Nanobody substitutions against a Paenibacillus phage tail terminator family protein

The starting design was a 115-residue nanobody that sat against helices and a neighboring strand of its target, a phage tail terminator family protein from Paenibacillus. All structures and binding outcomes here were computed, and none was measured.

Target sequence: MVVINDVKDSVVSTIATTFPTIEVYDERMEQGFNEPCFFVLMFPVAHTKQRDRRYIRSHSFDIHYFNNDNYTACHDMAEQLYSLMDLITMDGKLIRGEAMTHEIVDGVLHFNVRYDFHVLRERAPGDKMQNLYQEGRLK

Starting design: QVQLQESGGGLVQPGGSLRLSCAASGSITIFDGMGWYRQPPGKQREWVATITLNGFINYADSVKGRFAISRDNAKNTVYLQMNDLKPEDTAVYYCNARRRSRSSWGQGTQVTVSS

Predicted complex (target, then binder):
């Protein structure tokens, strides 16, 4: 079963593996970080009901890249992240990045990407579903 | 645990070429990325090149344009083609494979560039 931290770890690992000389932080630090660096911030996981017991779990990330307010470096990094984050590996499976955007604010790159998973929620104990039209479609 | 074994090192003259291979004992598609590091004599290990599972490639500035990393998933092998070798490229070269926060390392292969 995929847990929230597995997706976050895979995003961090992809970045750290690709740019091994650039520090990657996954939580805010008050001070004492060196540039260039990445911060990988995860938004609250969205859990969107589709039909019956089917849900989409959406894992959205804001990847910050700091490089001494160097706009050229930020533009170059954005192009690399669009290519890199489009398809990443989690436990030997490929997951596709969606809704990728970026902006540069005060010399800092903000790159956004989302990874969605389809999940099936188990029935609560004691619940019994009749062979309804919708249940037959779940298979 | 997947084991990594490097080969292809040796003695070469400046300007020469070598091709390193890193053979894995299992599927390399479980890794987020694979790459090469090197440890020059008396220095700390330094990054050389990375290739991700989806084929994204990155190089250290010191080797860009001279070295080429590639991967063959069917053979579970990663390669480093080293061209225009210089004395500064003398080092033990290590294969690395990363899955999340864990790294696997080979035992290394010696490359010596000498007149």
């Amino acid at each position: 079963m995929v847990v929230i931290n597995d997706v976050k770890d895979s995003v961090v690992s992809t970045i750290a593996t690709t740019f091994p000389t650039i520090e990657v932080y996954d939580e805010r630090m008050e001070q004492g970080f060196n540039e260039p660096c990445f911060f990988v911030l995860m938004f609250p996981v969205a859990h969107t009901k589709q039909r019956d017991r089917r849900y989409i779990r959406s894992h959205s990330f804001d990847i910050h890249y700091f490089n001494n307010d160097n706009y050229t470096a930020c533009h170059d990094m954005a192009e690399q992240l669009y290519s890199l984050m489009d398809l990443i590996t989690m436990d030997g499976k490929l997951i596709r990045g969606e809704a990728m955007t970026h902006e540069i604010v005060d010399g800092v790159l903000h790159f956004n990407v989302r990874y969605d998973f389809h999940v099936l929620r188990e029935r609560a104990p004691g619940d019994k579903m009749q062979n309804l039209y919708q249940e037959g479609r779940l298979k | 645990q997947v084991q990594l074994q490097e080969s292809g090192g040796g003695l070469v003259q400046p300007g020469g070429s070598l091709r390193l291979s890193c053979a894995a004992s299992g599927s390399i598609t479980i890794f987020d990325g694979m790459g090469w590091y090197r440890q020059p004599p008396g220095k700390q290990r330094e990054w050389v090149a990375t290739i991700t599972l989806n084929g994204f490639i990155n190089y250290a500035d010191s080797v860009k344009g001279r070295f080429a990393i590639s991967r063959d998933n069917a053979k579970n092998t990663v390669y480093l083609q080293m061209n225009d070798l210089k004395p500064e490229d003398t080092a033990v070269y290590y294969c690395n494979a990363r899955r999340r926060s864990r790294s696997s390392w080979g035992q290394g292969t010696q490359v010596t560039v000498s007149s």

Numbering is sequential along each chain and follows no antibody scheme. In the binder's CDR2, Thr50, Asn54 and Asn58 hydrogen-bonded to the target backbone at Thr17, Leu87 and Thr18, respectively. Binder Leu53 lay on target Thr89 and Leu94, and binder Phe56 on target Thr18, Gln80, Ser83 and Leu84. Asp32 of CDR1 and Arg98 of CDR3 hydrogen-bonded to target Ser13, binder Arg99 and Arg100 paired with target aspartates, and framework Trp47 rested on target Pro20. Each trial altered the baseline, the best nanobody so far.

Trial 1 changed glycine 33 to proline, threonine 52 to isoleucine and arginine 100 to lysine, and scored far below the baseline. Binder Gly33 and Thr52 had only grazed the target, while Arg100 had formed salt bridges with target Asp6 and Asp91. The variant could not be placed reliably. Proline may have distorted CDR1, but its effect was not isolated.

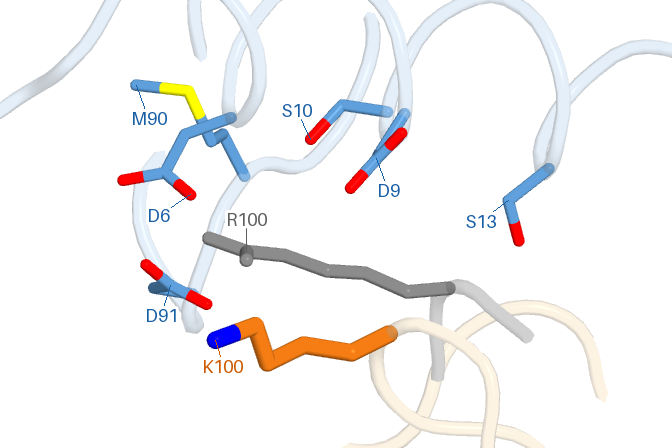
Arginine 100 (gray) to lysine (orange), overlaid on the earlier pose, with target residues including Asp6 and Asp91 in blue. Each close-up shows one of several predicted models, with close polar atoms joined by dashes; the description keeps to bonds found in a majority of the models.

Trial 2 changed threonine 50 to glutamine, with a strongly negative predicted effect. Binder Thr50 had both packed against target Thr17 and hydrogen-bonded to its backbone. No dependable pose emerged, perhaps because the longer glutamine could not fit at such close range.

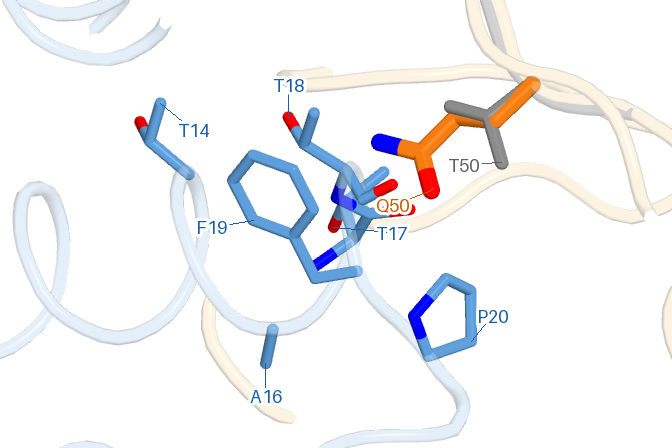
Threonine 50 to glutamine, overlaid on the earlier pose near target Thr17 and Thr18.

Trial 3 changed isoleucine 30 to arginine, leucine 53 to glycine and arginine 100 to leucine, and scored far above the baseline. Binder position 30 stayed peripheral, and Gly53 gave up most of the packing on target Thr89 and Leu94. Binder Leu100 lost the salt bridges but lay against target Asp9 and Ser10, keeping the backbone hydrogen bond to target Ser13, on which binder Asp32 now also packed. A closer fit to this helix may have helped, though no single substitution could be credited. All three were carried forward.

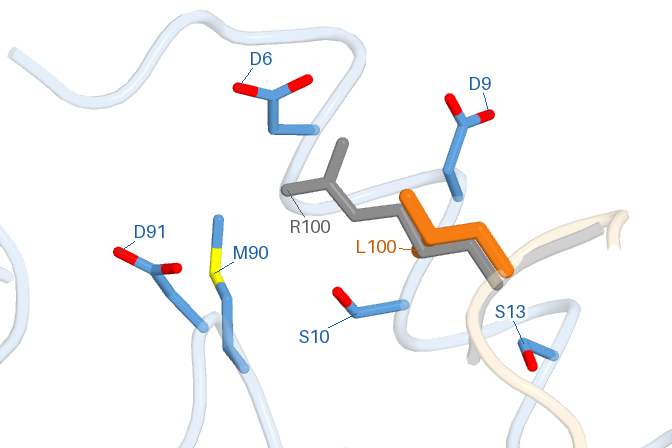
Arginine 100 to leucine, with target Asp6, Asp9, Ser10, Ser13 and Asp91.

Trial 4, threonine 29 to glycine, phenylalanine 56 to tryptophan and arginine 98 to lysine, was computed to be highly unfavorable. Binder Thr29 and Arg98 had made only glancing contact in this baseline, whereas Phe56 had nestled between target helices. Tryptophan may have been too bulky there, but the variant's placement was uncertain.

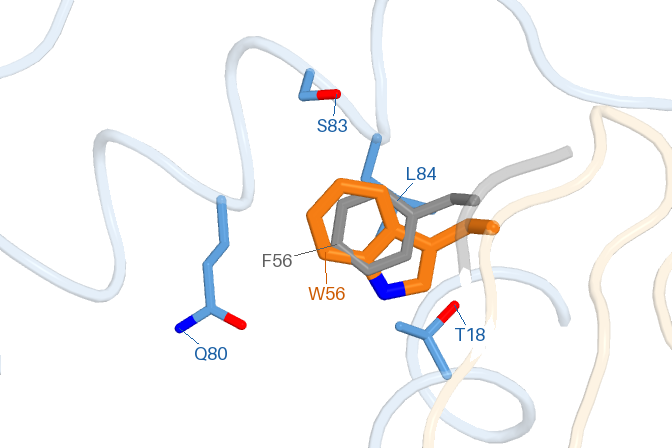
Phenylalanine 56 to tryptophan, with target Thr18, Gln80, Ser83 and Leu84.

Trial 5 changed threonine 29 to serine, arginine 30 to serine and leucine 100 to tyrosine, and was predicted to destabilize the complex greatly. Both CDR1 positions stayed on the fringe, near target Thr89 and Gly92. Binder Tyr100 kept leucine's contacts and added a hydrogen bond to target Asp91, so the contacts did not explain the loss.

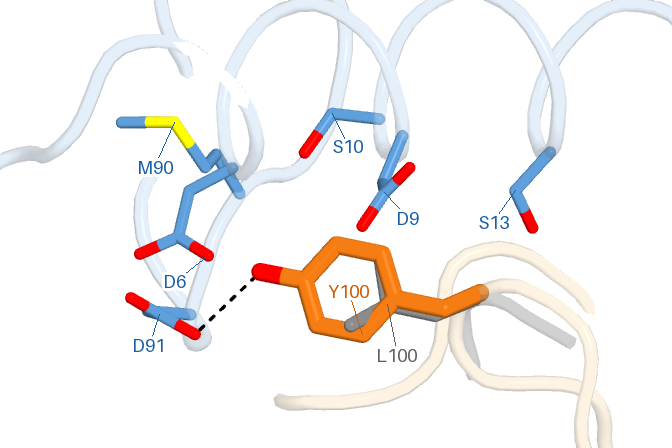
Leucine 100 to tyrosine, with target Asp9, Ser10, Ser13 and Asp91.

Trial 6 changed glycine 53 to serine, asparagine 54 to serine and arginine 99 to lysine, and the predicted effect was positive. Binder Ser53 packed against and hydrogen-bonded to target Thr89, while binder Ser54 reached the backbone of target Leu87 with a shorter side chain. Lys99 in CDR3 lost the salt bridge to target Asp91. Elsewhere, binder Trp47 gained packing on target Thr21, while binder Asp32 and Phe56 stopped packing on target Ser13 and Gln80, respectively. The three substitutions entered the baseline together.

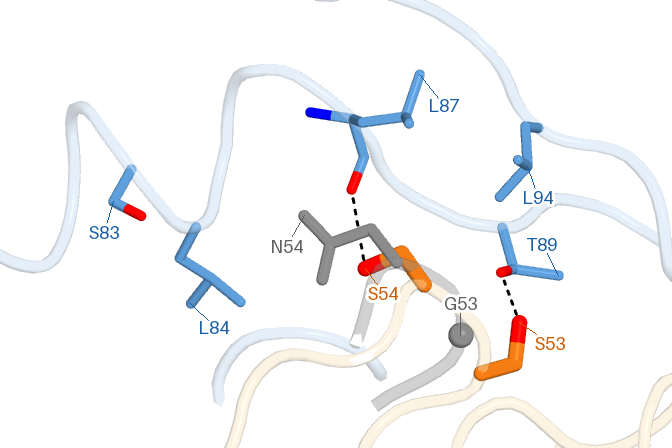
Asparagine 54 to serine and glycine 53 to serine, with target Leu84, Leu87 and Thr89.

Trial 7 combined phenylalanine 31 to isoleucine, phenylalanine 56 to leucine and asparagine 58 to tyrosine, and scored far below the baseline. Binder Phe31 had been marginal, but Phe56 and Asn58 had both engaged target Thr18. With no trustworthy pose, losing the ring's packing or the amide's hydrogen bond remained only a possible cause.

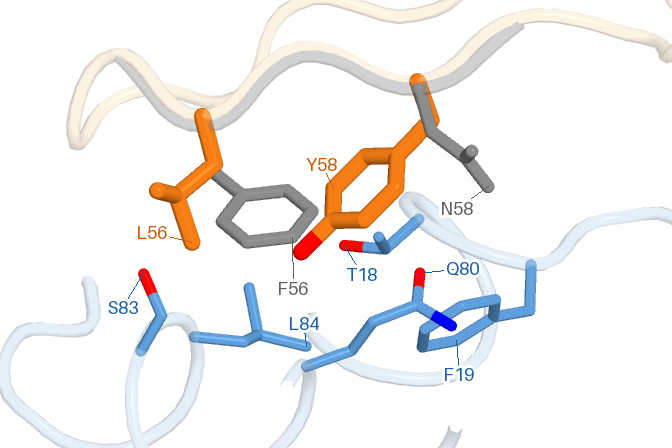
Asparagine 58 to tyrosine and phenylalanine 56 to leucine, overlaid on the earlier pose near target Thr18, Ser83 and Leu84.

In trial 8, threonine 29 to serine, serine 54 to asparagine and leucine 100 to arginine were together computed to be very unfavorable. Binder Ser29 made no steady contact, and Asn54 kept the hydrogen bond to target Leu87. Binder Arg100 formed a salt bridge with target Asp9, but lost leucine's packing there and the backbone hydrogen bond to target Ser13. The new charge pair apparently did not offset the other changes.

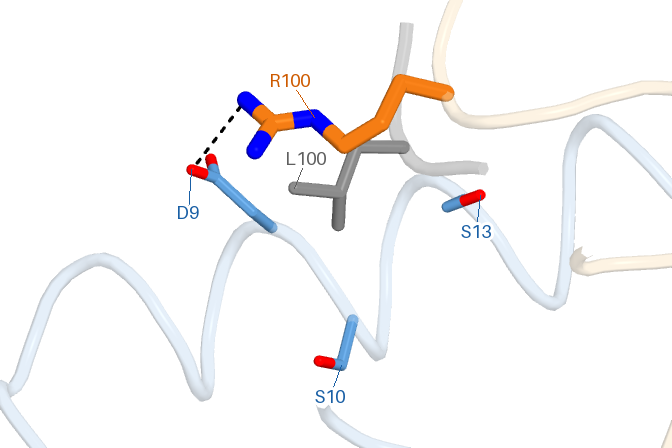
Leucine 100 to arginine, with target Asp9, Ser10 and Ser13.

Trial 9, threonine 50 to isoleucine, was predicted to destabilize the complex strongly. Binder Ile50 packed against target Thr17 and Thr18, and binder Arg98 gained contact with target Ala16, but the hydrogen bond to the target's Thr17 backbone disappeared. Together with the glutamine result, this suggested that the site needed a small side chain bearing a hydroxyl.

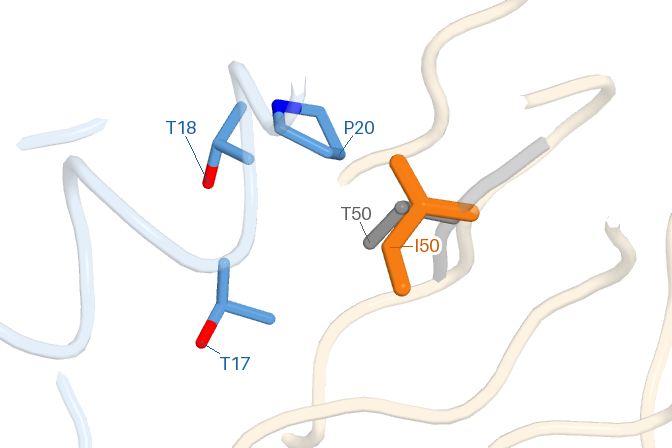
Threonine 50 to isoleucine, with target Thr17, Thr18 and Pro20.

Trial 10 changed glycine 33 to arginine, threonine 50 to alanine and phenylalanine 56 to threonine, with a large negative predicted effect. The substitutions put bulk near target Thr17, removed the hydroxyl bonded to its backbone and took away the ring against target Thr18, Ser83 and Leu84. Any could have mattered, and the binding arrangement was unresolved.

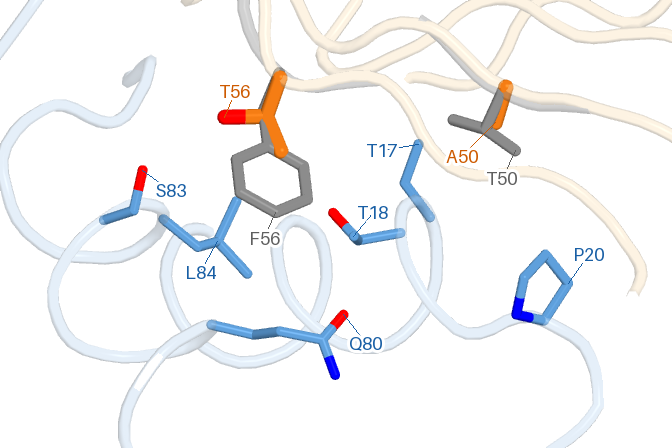
Phenylalanine 56 to threonine and threonine 50 to alanine, overlaid on the earlier pose near target Thr17, Thr18 and Leu84.

Trial 11 returned serine 53 to glycine and scored above the baseline. The binder lost its hydrogen bond and packing with target Thr89, leaving only faint contact with that residue and target Leu94. The contacts did not explain the gain, although glycine may have let the CDR2 turn adopt a less strained shape. Gly53 was carried forward.

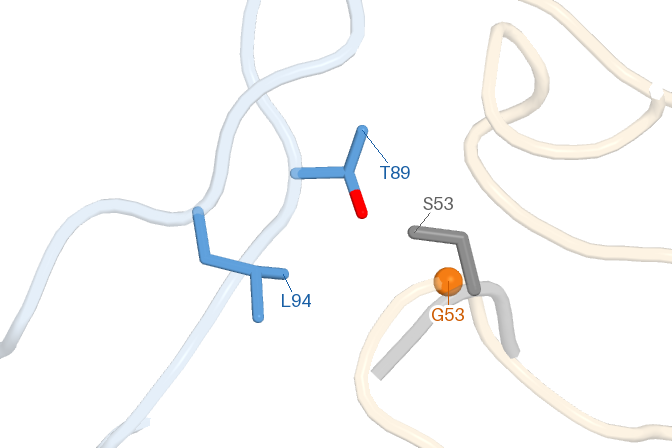
Serine 53 to glycine, with target Thr89 and Leu94.

Trial 12 changed glycine 33 to leucine, serine 54 to asparagine and leucine 100 to isoleucine, and was computed to be highly unfavorable. No reliable pose was found. Binder Gly33 had lain near target Thr17, and every replacement tried there accompanied a large loss. This hinted at limited room, but those replacements always came with other substitutions.

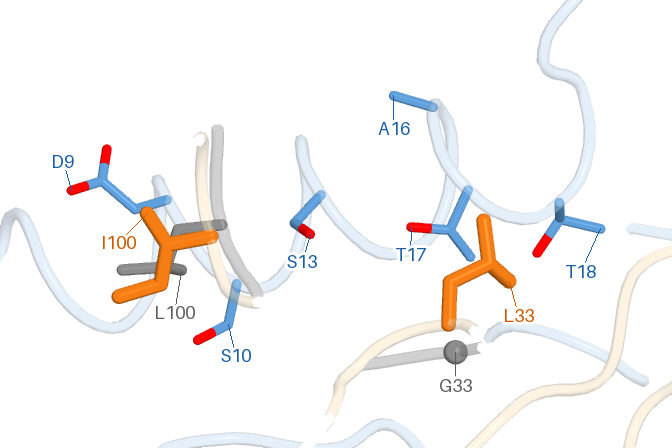
Leucine 100 to isoleucine and glycine 33 to leucine, overlaid on the earlier pose near target Asp9, Ser13 and Thr17.

Trial 13, aspartate 32 to tyrosine, scored far below the baseline. The short carboxylate of binder Asp32 had hydrogen-bonded to target Ser13. A large aromatic side chain probably could not reproduce that geometry, though the modelled complex was too uncertain to show it.

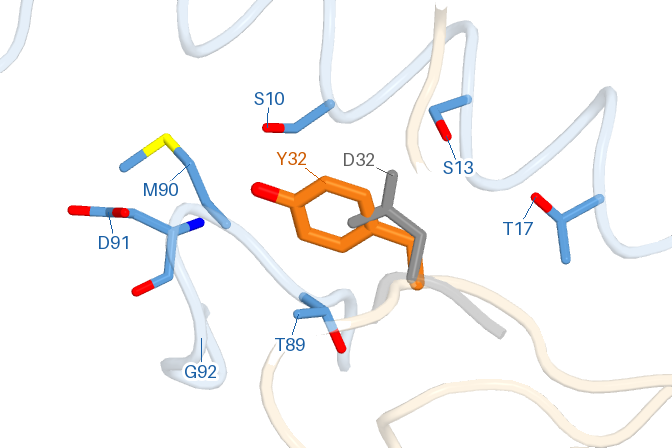
Aspartate 32 to tyrosine, overlaid on the earlier pose near target Ser13, Thr17 and Thr89.

Trial 14 changed phenylalanine 31 to leucine, glycine 53 to tyrosine and phenylalanine 56 to tryptophan, and the predicted effect was strongly negative. Binder Phe31 and Gly53 had only brushed target Thr89, while binder Phe56 had packed against the helices. The variant had no convincing placement. As in trial 4, added bulk in CDR2 was a plausible but unisolated cause.

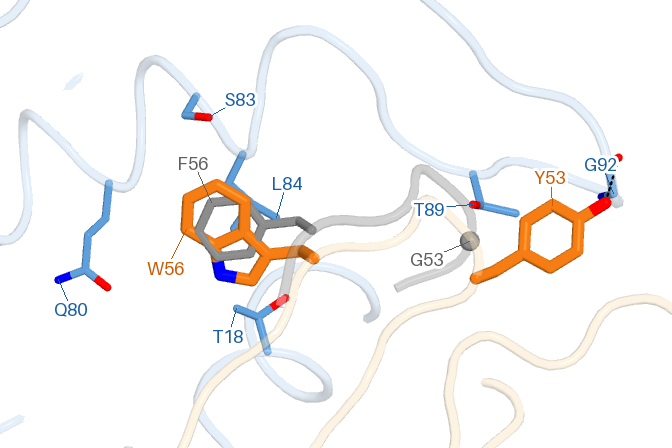
Phenylalanine 56 to tryptophan and glycine 53 to tyrosine, with target Thr18, Ser83, Leu84 and Thr89.

Trial 15 changed serine 54 to asparagine alone and was predicted to destabilize the complex greatly. Binder Asn54 kept the packing and hydrogen bond with target Leu87 and also bonded to the backbone of target Leu84, so lost contacts were not the explanation. Serine may simply have fitted the turn better. The same preference could have contributed to trials 6, 8 and 12.

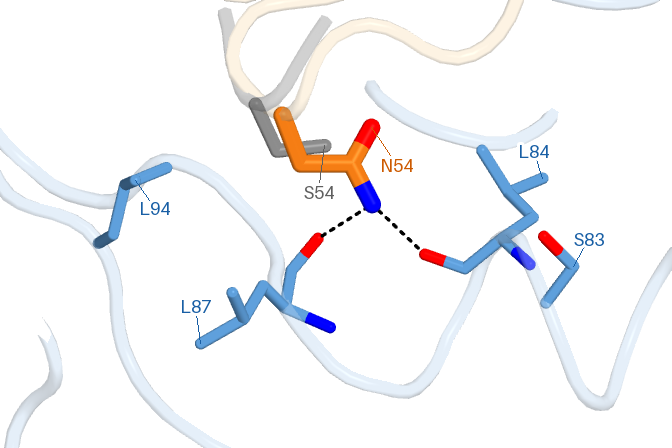
Serine 54 to asparagine, with target Ser83, Leu84, Leu87 and Leu94.

Trial 16, threonine 52 to valine, scored about level with the baseline and was not kept. Binder Thr52 had skimmed target Thr18 and Leu84, and the similarly shaped valine packed against that Thr18. The hydroxyl therefore appeared dispensable at this CDR2 position.

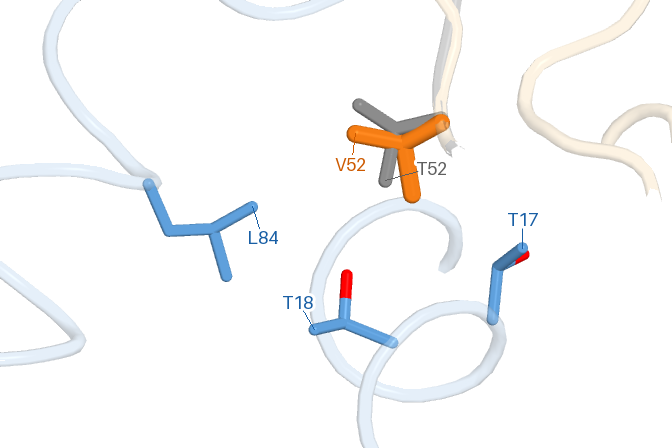
Threonine 52 to valine, with target Thr17, Thr18 and Leu84.

The best design overall came from trial 11. It scored far above the start, with a confidently predicted interface, and carried isoleucine 30 to arginine, leucine 53 to glycine, asparagine 54 to serine, arginine 99 to lysine and arginine 100 to leucine.

Final design: QVQLQESGGGLVQPGGSLRLSCAASGSITRFDGMGWYRQPPGKQREWVATITGSGFINYADSVKGRFAISRDNAKNTVYLQMNDLKPEDTAVYYCNARKLSRSSWGQGTQVTVSS

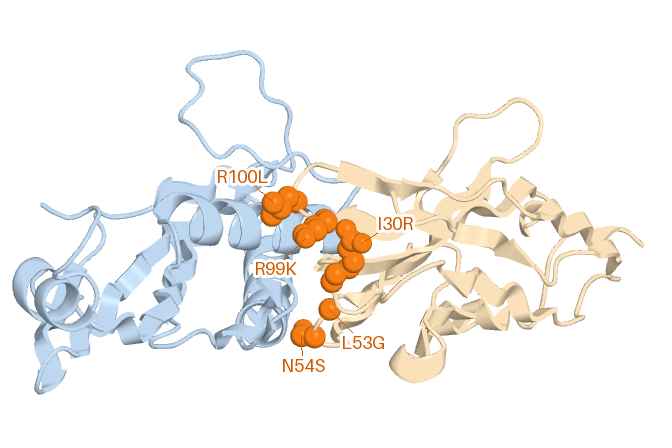
The whole final complex, with the target pale blue, the binder pale orange and side chains that differ from the start as orange spheres.

Against this target, the predictions favored short polar side chains placed to hydrogen-bond: binder Thr50 and Ser54 to the target backbone at Thr17 and Leu87, and binder Asp32 to target Ser13. Single substitutions supported each of these, as well as glycine over serine at binder position 53, while position 52 accepted threonine or valine. Combined trials pointed less firmly to keeping binder Gly33, Phe56 between the target helices, Asn58 on the backbone of target Thr18, and Leu100 against target Asp9 with its backbone bonded to target Ser13. Binder Trp47, which was never varied, covered target Pro20 and Thr21, and binder Arg98 packed on target Thr17.

The predictions disfavored the larger side chains tried at binder positions 32, 50 and 54, and possibly any bulk at 33 or any replacement of Phe56. Extra hydrogen bonds and salt bridges were not in themselves a guide to stronger predicted binding.